The target is a macro domain-containing protein from Pseudoprevotella muciniphila.

Target sequence: MYLSSRNFFYDEEELKGRVTPDTITSLQPDEVFVFGSDMNGIHDGGAAAYAVRHFGAIRGRGEGPQGQSYAIPTTSCSFMETHLAIENFIEHARMLPDTRFYVTRIGCGNAGYTDEQIAPLFVEAMSIPNIYLPKSFIDILLRGA

Starting binder sequence: MTREERRERIRRQAAIHMEYMQRLFDRGREALEAKGGPMTEADRRYFDHIRELAAAFYRETDEKLRAALQ

Predicted complex (target, then binder):
Amino acid sequence: MYLSSRNFFYDEEELKGRVTPDTITSLQPDEVFVFGSDMNGIHDGGAAAYAVRHFGAIRGRGEGPQGQSYAIPTTSCSFMETHLAIENFIEHARMLPDTRFYVTRIGCGNAGYTDEQIAPLFVEAMSIPNIYLPKSFIDILLRGA
Amino acid sequence: MTREERRERIRRQAAIHMEYMQRLFDRGREALEAKGGPMTEADRRYFDHIRELAAAFYRETDEKLRAALQ
Repeated sequence: MYLSSRNFFYDEEELKGRVTPDTITSLQPDEVFVFGSDMNGIHDGGAAAYAVRHFGAIRGRGEGPQGQSYAIPTTSCSFMETHLAIENFIEHARMLPDTRFYVTRIGCGNAGYTDEQIAPLFVEAMSIPNIYLPKSFIDILLRGA
Repeated sequence: MTREERRERIRRQAAIHMEYMQRLFDRGREALEAKGGPMTEADRRYFDHIRELAAAFYRETDEKLRAALQ
């Protein structure tokens, strides 16, 4: 992906308001549930199983849009593959500015990553107003070095 | 917001982004080491991608700081 013309600057108060709800049981038509998946699309537990039941996720599809959901692989793949999948997600969301994406704490369940390991992968999302992030990821991203 | 306050905000956000870019590079290197074996062409393209992303952040920061001097 050619990245030479990106805007990565953000308004801190606006970003603090872009928090993914802790519990998502329904979606408006322009909202998408972003969940962590097995690379092979097993979708048998956690957020993936919920997305199959409620938001149109597709078993066998480990990455990308499916119904009113988006899968980001975090198990059965390397950290580098997860990072590239997050990059793919961010570009997808950038191209759909009228769709709101609710990112969950992907990778922080069965995949065994900590919030501190995953949140930095979303640094580019800080400036993208239709990407919502877990509160913990926003808090981590706003901490100064 | 004064001109100086705007420039300082730009510098702060840029420093945060570059710190996280460095952490992402380090995490990628750790993952490569844990995978073992020789560096593949896919591994090389991954690190080239990370360097390109960091360069894009640097270019935009420089552009924003220059614009803030006007």

Every structure and outcome here is a computed view of the interface, not a laboratory measurement.

## Candidate 1: K64→I

The K64→I variant is predicted to underperform its parent, the starting design, in binding. In the parent, K64 on the binder's second helix lies against target F9. Isoleucine might seem a natural partner for an aromatic ring, but the variant cannot be placed reliably on the target. The parent stays.

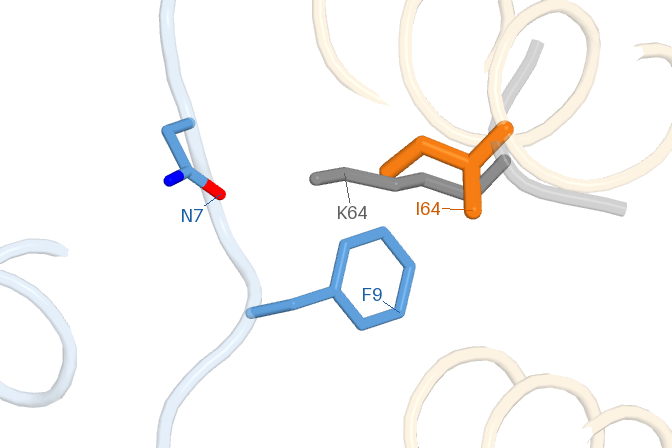
K64→I beside target N7 and F9, with the old side chain gray, the new one orange and target residues blue. Here and below, any dashes link polar atoms that lie close in one sampled model; only those that persist from model to model count as bonds in the text.

## Candidate 2: A14→S + F47→L

With A14→S + F47→L, predicted recognition of the target is much poorer. A14, on the first helix, only grazes target F9, while F47, on the second, rests against target M80. No dependable complex emerges. Either the added hydroxyl or the lost ring could be responsible, and neither mutation is kept.

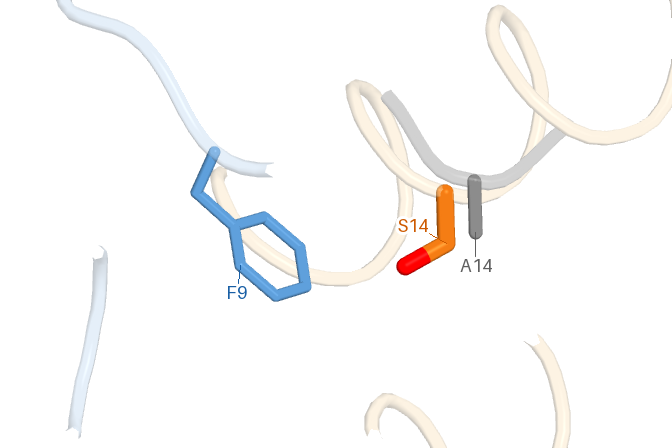
A14→S near target F9.

## Candidate 3: R59→F

R59→F gives a binder predicted to be roughly equivalent to the parent. The second-helix arginine just brushes target S4, and phenylalanine finds no lasting partner. A position so peripheral can apparently trade charge for a ring with little consequence. The parent is retained.

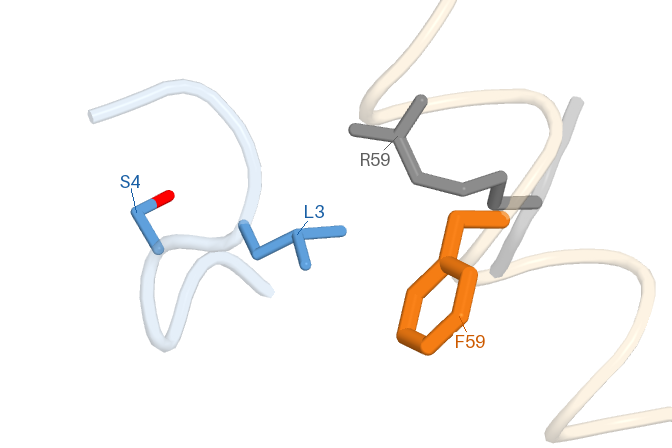
R59→F near target L3 and S4.

## Candidate 4: R27→E

The R27→E variant's predicted binding parallels the parent's. On the first helix, R27 touches target F79 and Q117, whereas glutamate keeps only F79. Elsewhere, binder R23 gains a hydrogen bond to the backbone of target E116, and binder R9 loses one to that of target Y10. Positive charge seems dispensable at 27, but the mutation is not adopted.

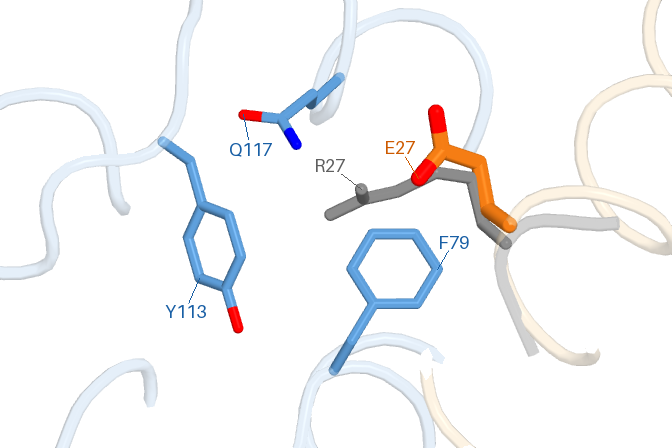
R27→E with target F79, Y113 and Q117.

## Candidate 5: G28→A + E60→A

In the G28→A + E60→A variant, predicted recognition improves, making this the new parent. Position 28 skims target F79 and M80 both before and after. E60 lies against target N7, F8 and F9 and hydrogen-bonds to the F8 backbone, while alanine keeps only the F8 packing. Binder Y20 gains a hydrogen bond to the backbone of target L141, and binder L24 trades target L121 for F79.

Alanine favors a helix more than glycine does, and removing a charge beside aromatic rings may also help, but the two effects cannot be separated.

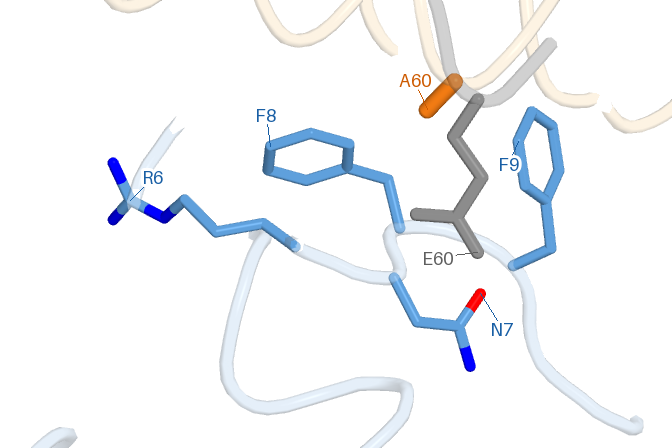
E60→A with target R6, N7, F8 and F9.

## Candidate 6: Q13→L

Q13→L is predicted to make a far poorer binder and is discarded. Q13, on the first helix, packs against target F9 and Y10 and hydrogen-bonds to the Y10 backbone. Leucine is similar in size but cannot form that bond, which may be why no convincing complex appears.

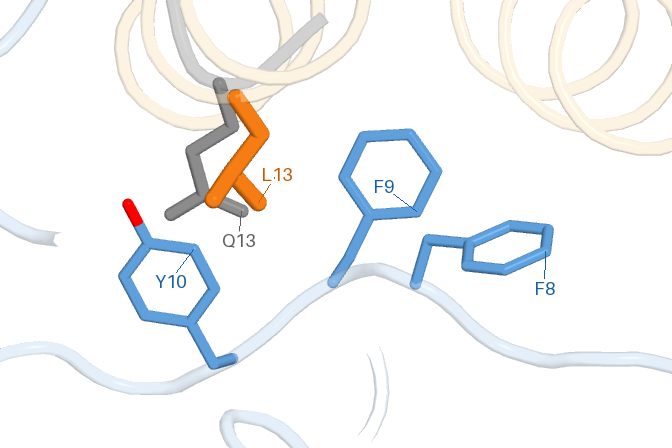
Q13→L laid onto the parent's pose, with target F8, F9 and Y10.

## Candidate 7: E19→D + Y46→R

Predicted binding of the E19→D + Y46→R variant falls far below the parent's. E19 has no persistent target contact, but Y46, on the second helix, nestles against target M80, H83 and L84 and hydrogen-bonds to H83. The variant finds no reliable position. A charge on this largely nonpolar patch is the likelier cause, though aspartate could also weaken the first helix. Both mutations are dropped.

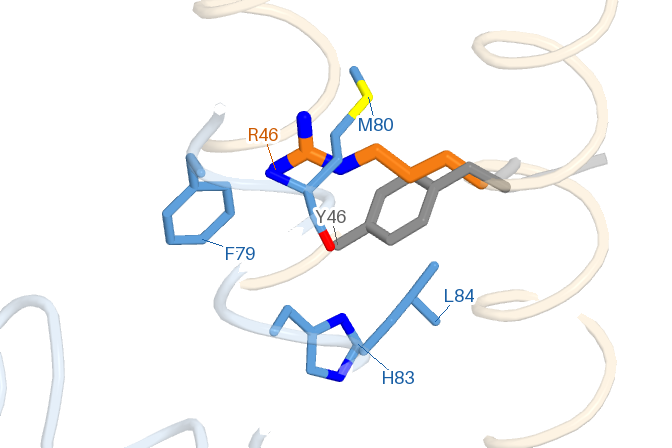
Y46→R laid onto the parent's pose, with target F79, M80, H83 and L84.

## Candidate 8: Q13→F

With Q13→F, predicted recognition is much weaker, and the parent stands. A ring could in principle stack with target F9 or Y10, yet the binder's placement becomes uncertain. Like leucine, phenylalanine lacks glutamine's amide, suggesting that the hydrogen bond to the target backbone matters more than extra hydrophobic surface.

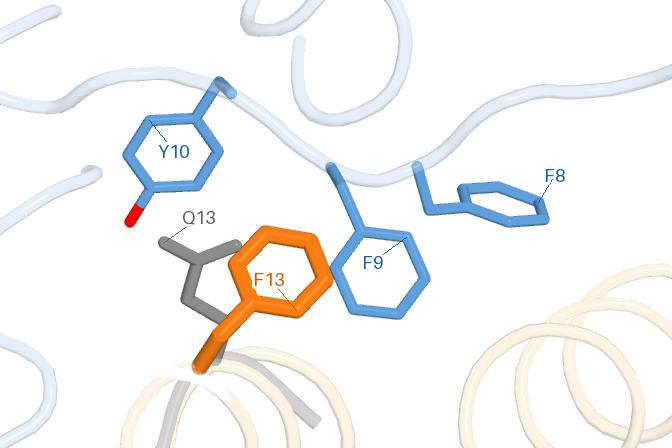
Q13→F with target F8, F9 and Y10.

## Candidate 9: D43→A

D43→A yields a much poorer binder in the prediction and is set aside. The aspartate, on the second helix, makes only glancing contact with target M80, yet without it no trustworthy complex forms. The contacts do not explain so large an effect.

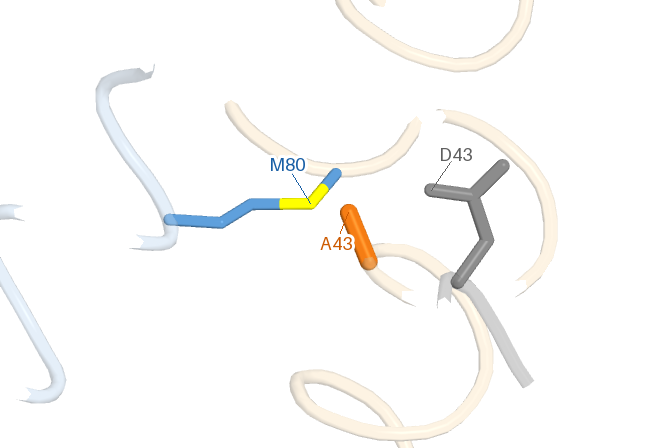
D43→A laid onto the parent's pose, near target M80.

## Candidate 10: I10→Y

The I10→Y variant is expected to bind less well, so the parent remains. Both side chains lean on target F9 from the first helix. Farther along, binder Y20 and R23 pick up target A145, but Y20 loses its hydrogen bond to target L141 and R23 its salt bridge with target E116. The larger ring may shift the whole helix.

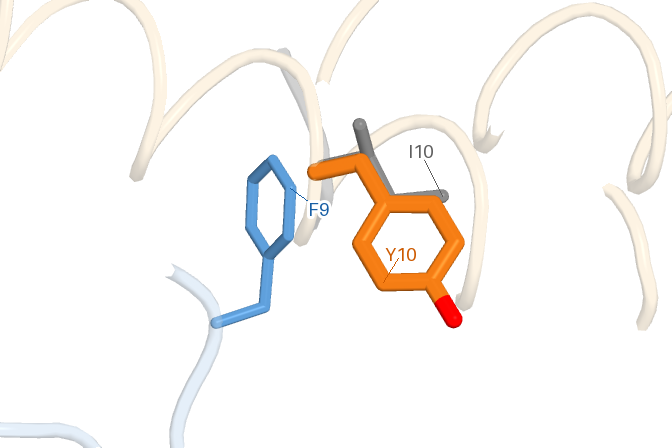
I10→Y beside target F9.

## Candidate 11: A14→K

In the A14→K variant, computed recognition is poorer, and the mutation is left behind. Alanine's faint contact with target F9 disappears, and lysine makes no steady replacement. Binder Y20 again loses its bond to the target L141 backbone, hinting at an indirect disturbance.

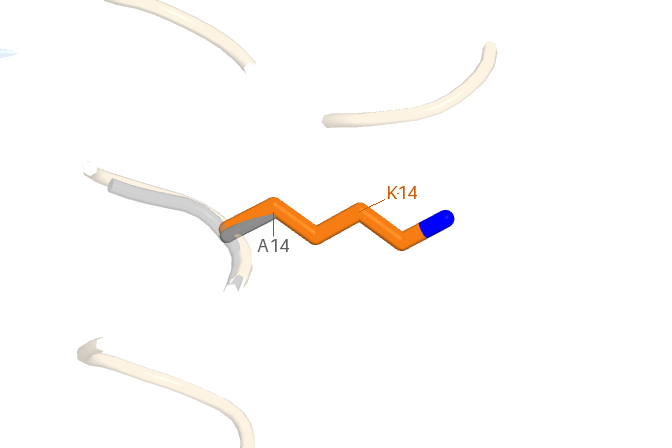
A14→K, with no target residue close enough to be drawn.

## Candidate 12: A60→I

A60→I leaves predicted binding about level with the parent, which is kept. Isoleucine extends alanine's contact with target F8 to R6 and F9. Meanwhile, binder H17 loses its hydrogen bond to the target F8 backbone, and binder R23 its salt bridge with target E116. Gains in packing may be offset elsewhere.

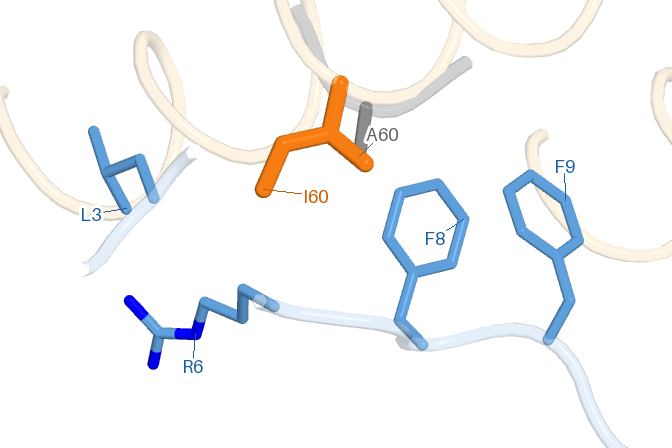
A60→I with target L3, R6, F8 and F9.

## Candidate 13: K64→F

The K64→F variant's modelled binding trails the parent's by a wide margin, and it is not kept. Lysine's contact with target F9 gives way to no well-defined complex. Since isoleucine also fares poorly here, the site may suit a flexible chain that lies along the ring while keeping its charged tip in water.

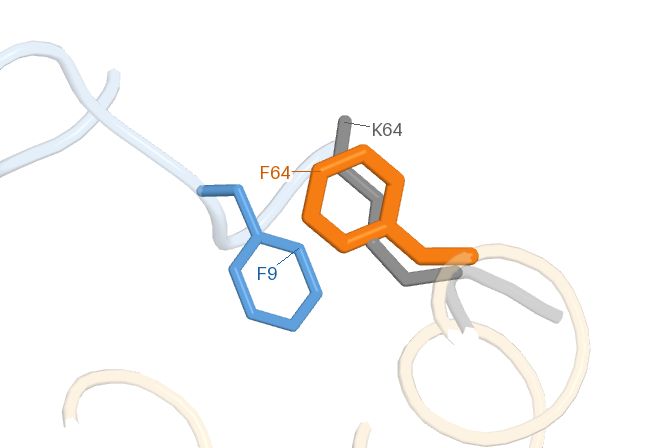
K64→F beside target F9.

## Candidate 14: L32→G

With L32→G, predicted recognition drops sharply, so leucine stays. It scarcely reaches target M80, yet the variant cannot be positioned with confidence. Glycine removes the side chain and loosens helices, so the cost may lie in the binder's own fold.

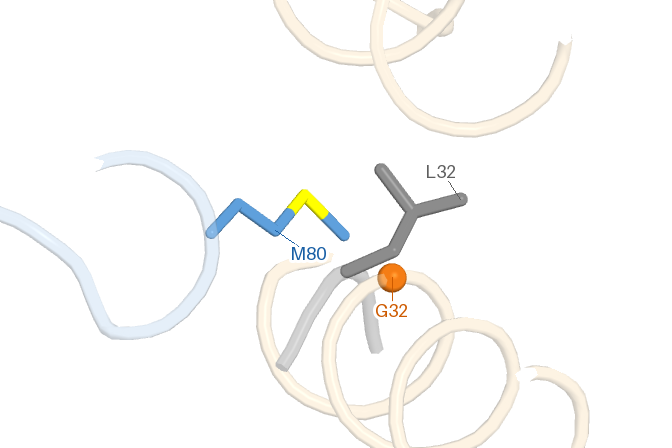
L32→G near target M80.

## Candidate 15: Y46→L

Y46→L is predicted to make a far poorer binder and is not carried forward. Leucine still meets target M80 and H83, but loses L84 and the hydrogen bond to H83. The first helix's contacts also shift, with binder Y20 and R23 losing their bonds to target L141 and E116. This single mutation suggests that hydrophobicity alone cannot replace tyrosine's reach and hydroxyl.

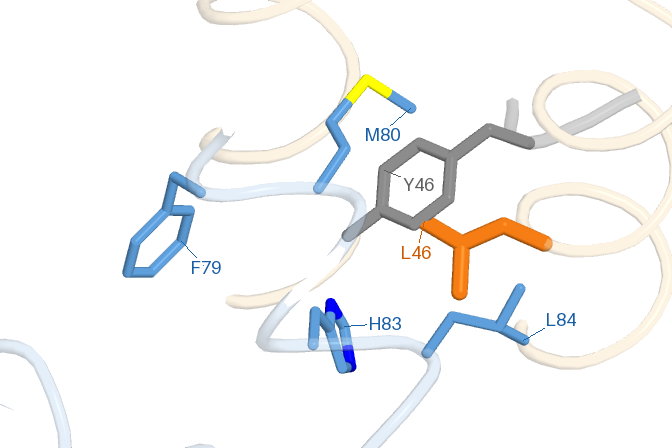
Y46→L with target F79, M80, H83 and L84.

## Candidate 16: R12→Y + F57→E

The R12→Y + F57→E variant falls far short of the parent in predicted binding, and both mutations are dropped. R12 has no stable target contact in this parent, whereas F57, on the second helix, sits against target F8. The variant has no reliable placement. Swapping an aromatic partner for a carboxylate is plausibly costly, though R12→Y may contribute.

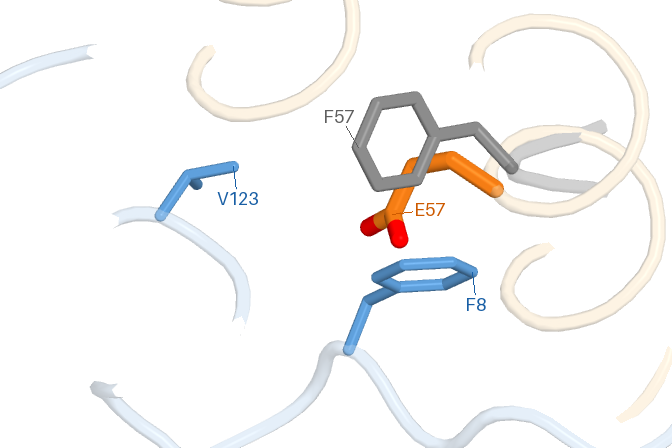
F57→E laid onto the parent's pose, with target F8 and V123.

## Candidate 17: L24→I

In the L24→I variant, predicted recognition is better, and it becomes the parent. Leucine, on the first helix, contacts target F79 and H83, while isoleucine turns to P120 and L121. Binder A28 now settles against target F79 and M80, although binder H17 and L53 lose interactions with target F8. Branching nearer the backbone may seat this helix more snugly.

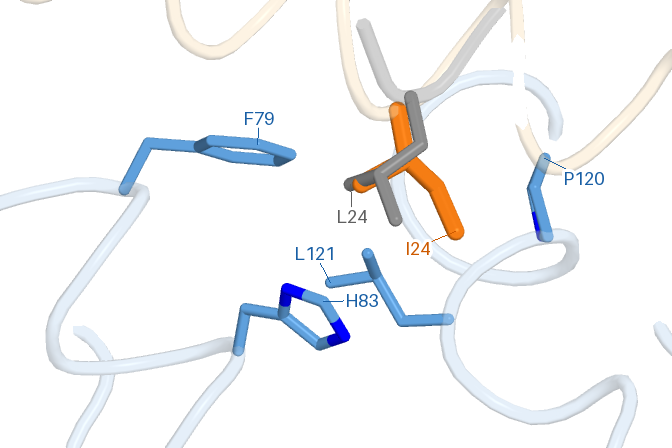
L24→I with target F79, H83, P120 and L121.

## Candidate 18: A56→E

A56→E gives a better predicted binder and is carried forward. From the second helix, alanine barely reaches target F8. Glutamate lies against that ring and forms a salt bridge with target R6, so both its hydrocarbon stem and its charge find partners, a likely source of the gain. Binder Y20, I24 and R27 also add contacts with target V123, H83 and Q117, respectively.

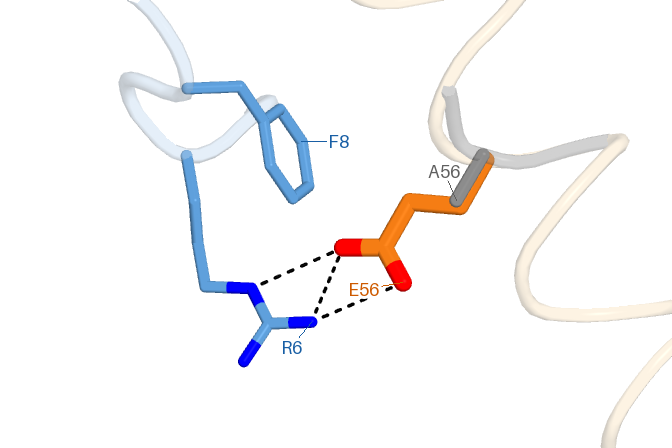
A56→E with target R6 and F8.

## Candidate 19: Y20→N

The Y20→N variant is predicted to outperform the parent in binding and is adopted. Though smaller, asparagine keeps this first-helix position's contacts with target P120, V123 and L141, and the hydrogen bond moves from the backbone of target I140 to that of L141. Binder R23 gains target P120, while binder I16 leaves target G144. A compact amide may fit this spot more easily than a long ring.

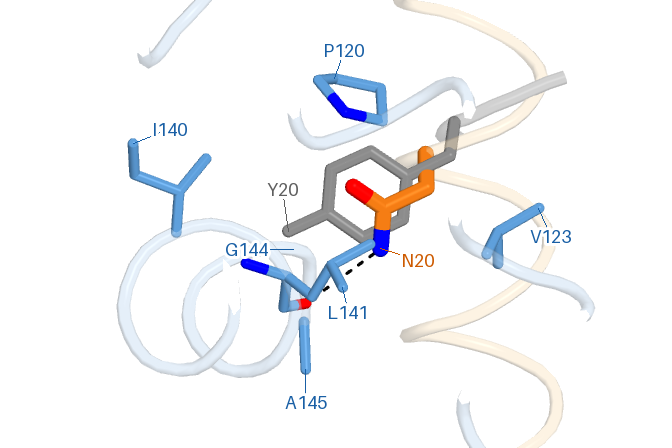
Y20→N with target P120, V123, I140, L141, G144 and A145.

## What the predictions favor

The best design combines Y20→N + L24→I + G28→A + A56→E + E60→A. Its predicted binding is far better than the starting design's, with a confidently modelled interface.

Final binder sequence: MTREERRERIRRQAAIHMENMQRIFDRAREALEAKGGPMTEADRRYFDHIRELAAEFYRATDEKLRAALQ

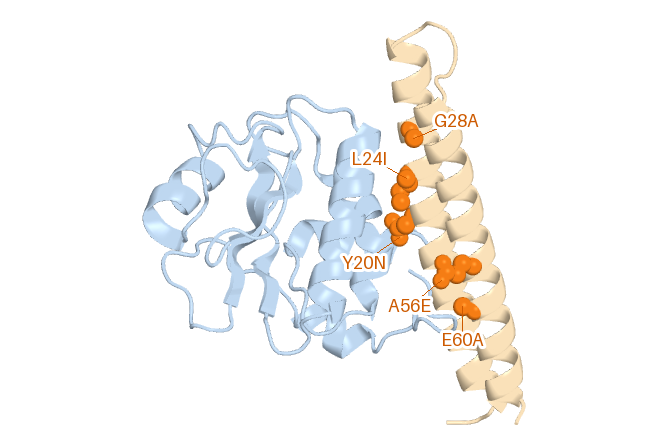
The final complex, with the target pale blue, the binder pale orange and side chains that differ from the start as orange spheres.

At the target's loop from R6 to Y10, the predictions favor packing combined with well-placed polar groups. Binder Q13 bonds to the backbone, E56 pairs with target R6, and binder I10, F57 and K64 lie against the aromatic rings. Position 60 accepts alanine or isoleucine.

Against the target's helices, they favor a small amide at binder position 20 near target L141, isoleucine at 24 against target P120 and L121, and tyrosine at 46 spanning target M80, H83 and L84. Binder A28 fits beside target F79 and M80, though its benefit is never isolated.

They disfavor hydrophobic replacements for binder Q13 or K64, a ring at 10, lysine at 14 and leucine at 46. They also argue against trimming binder L32 or D43, even though both hardly touch the target.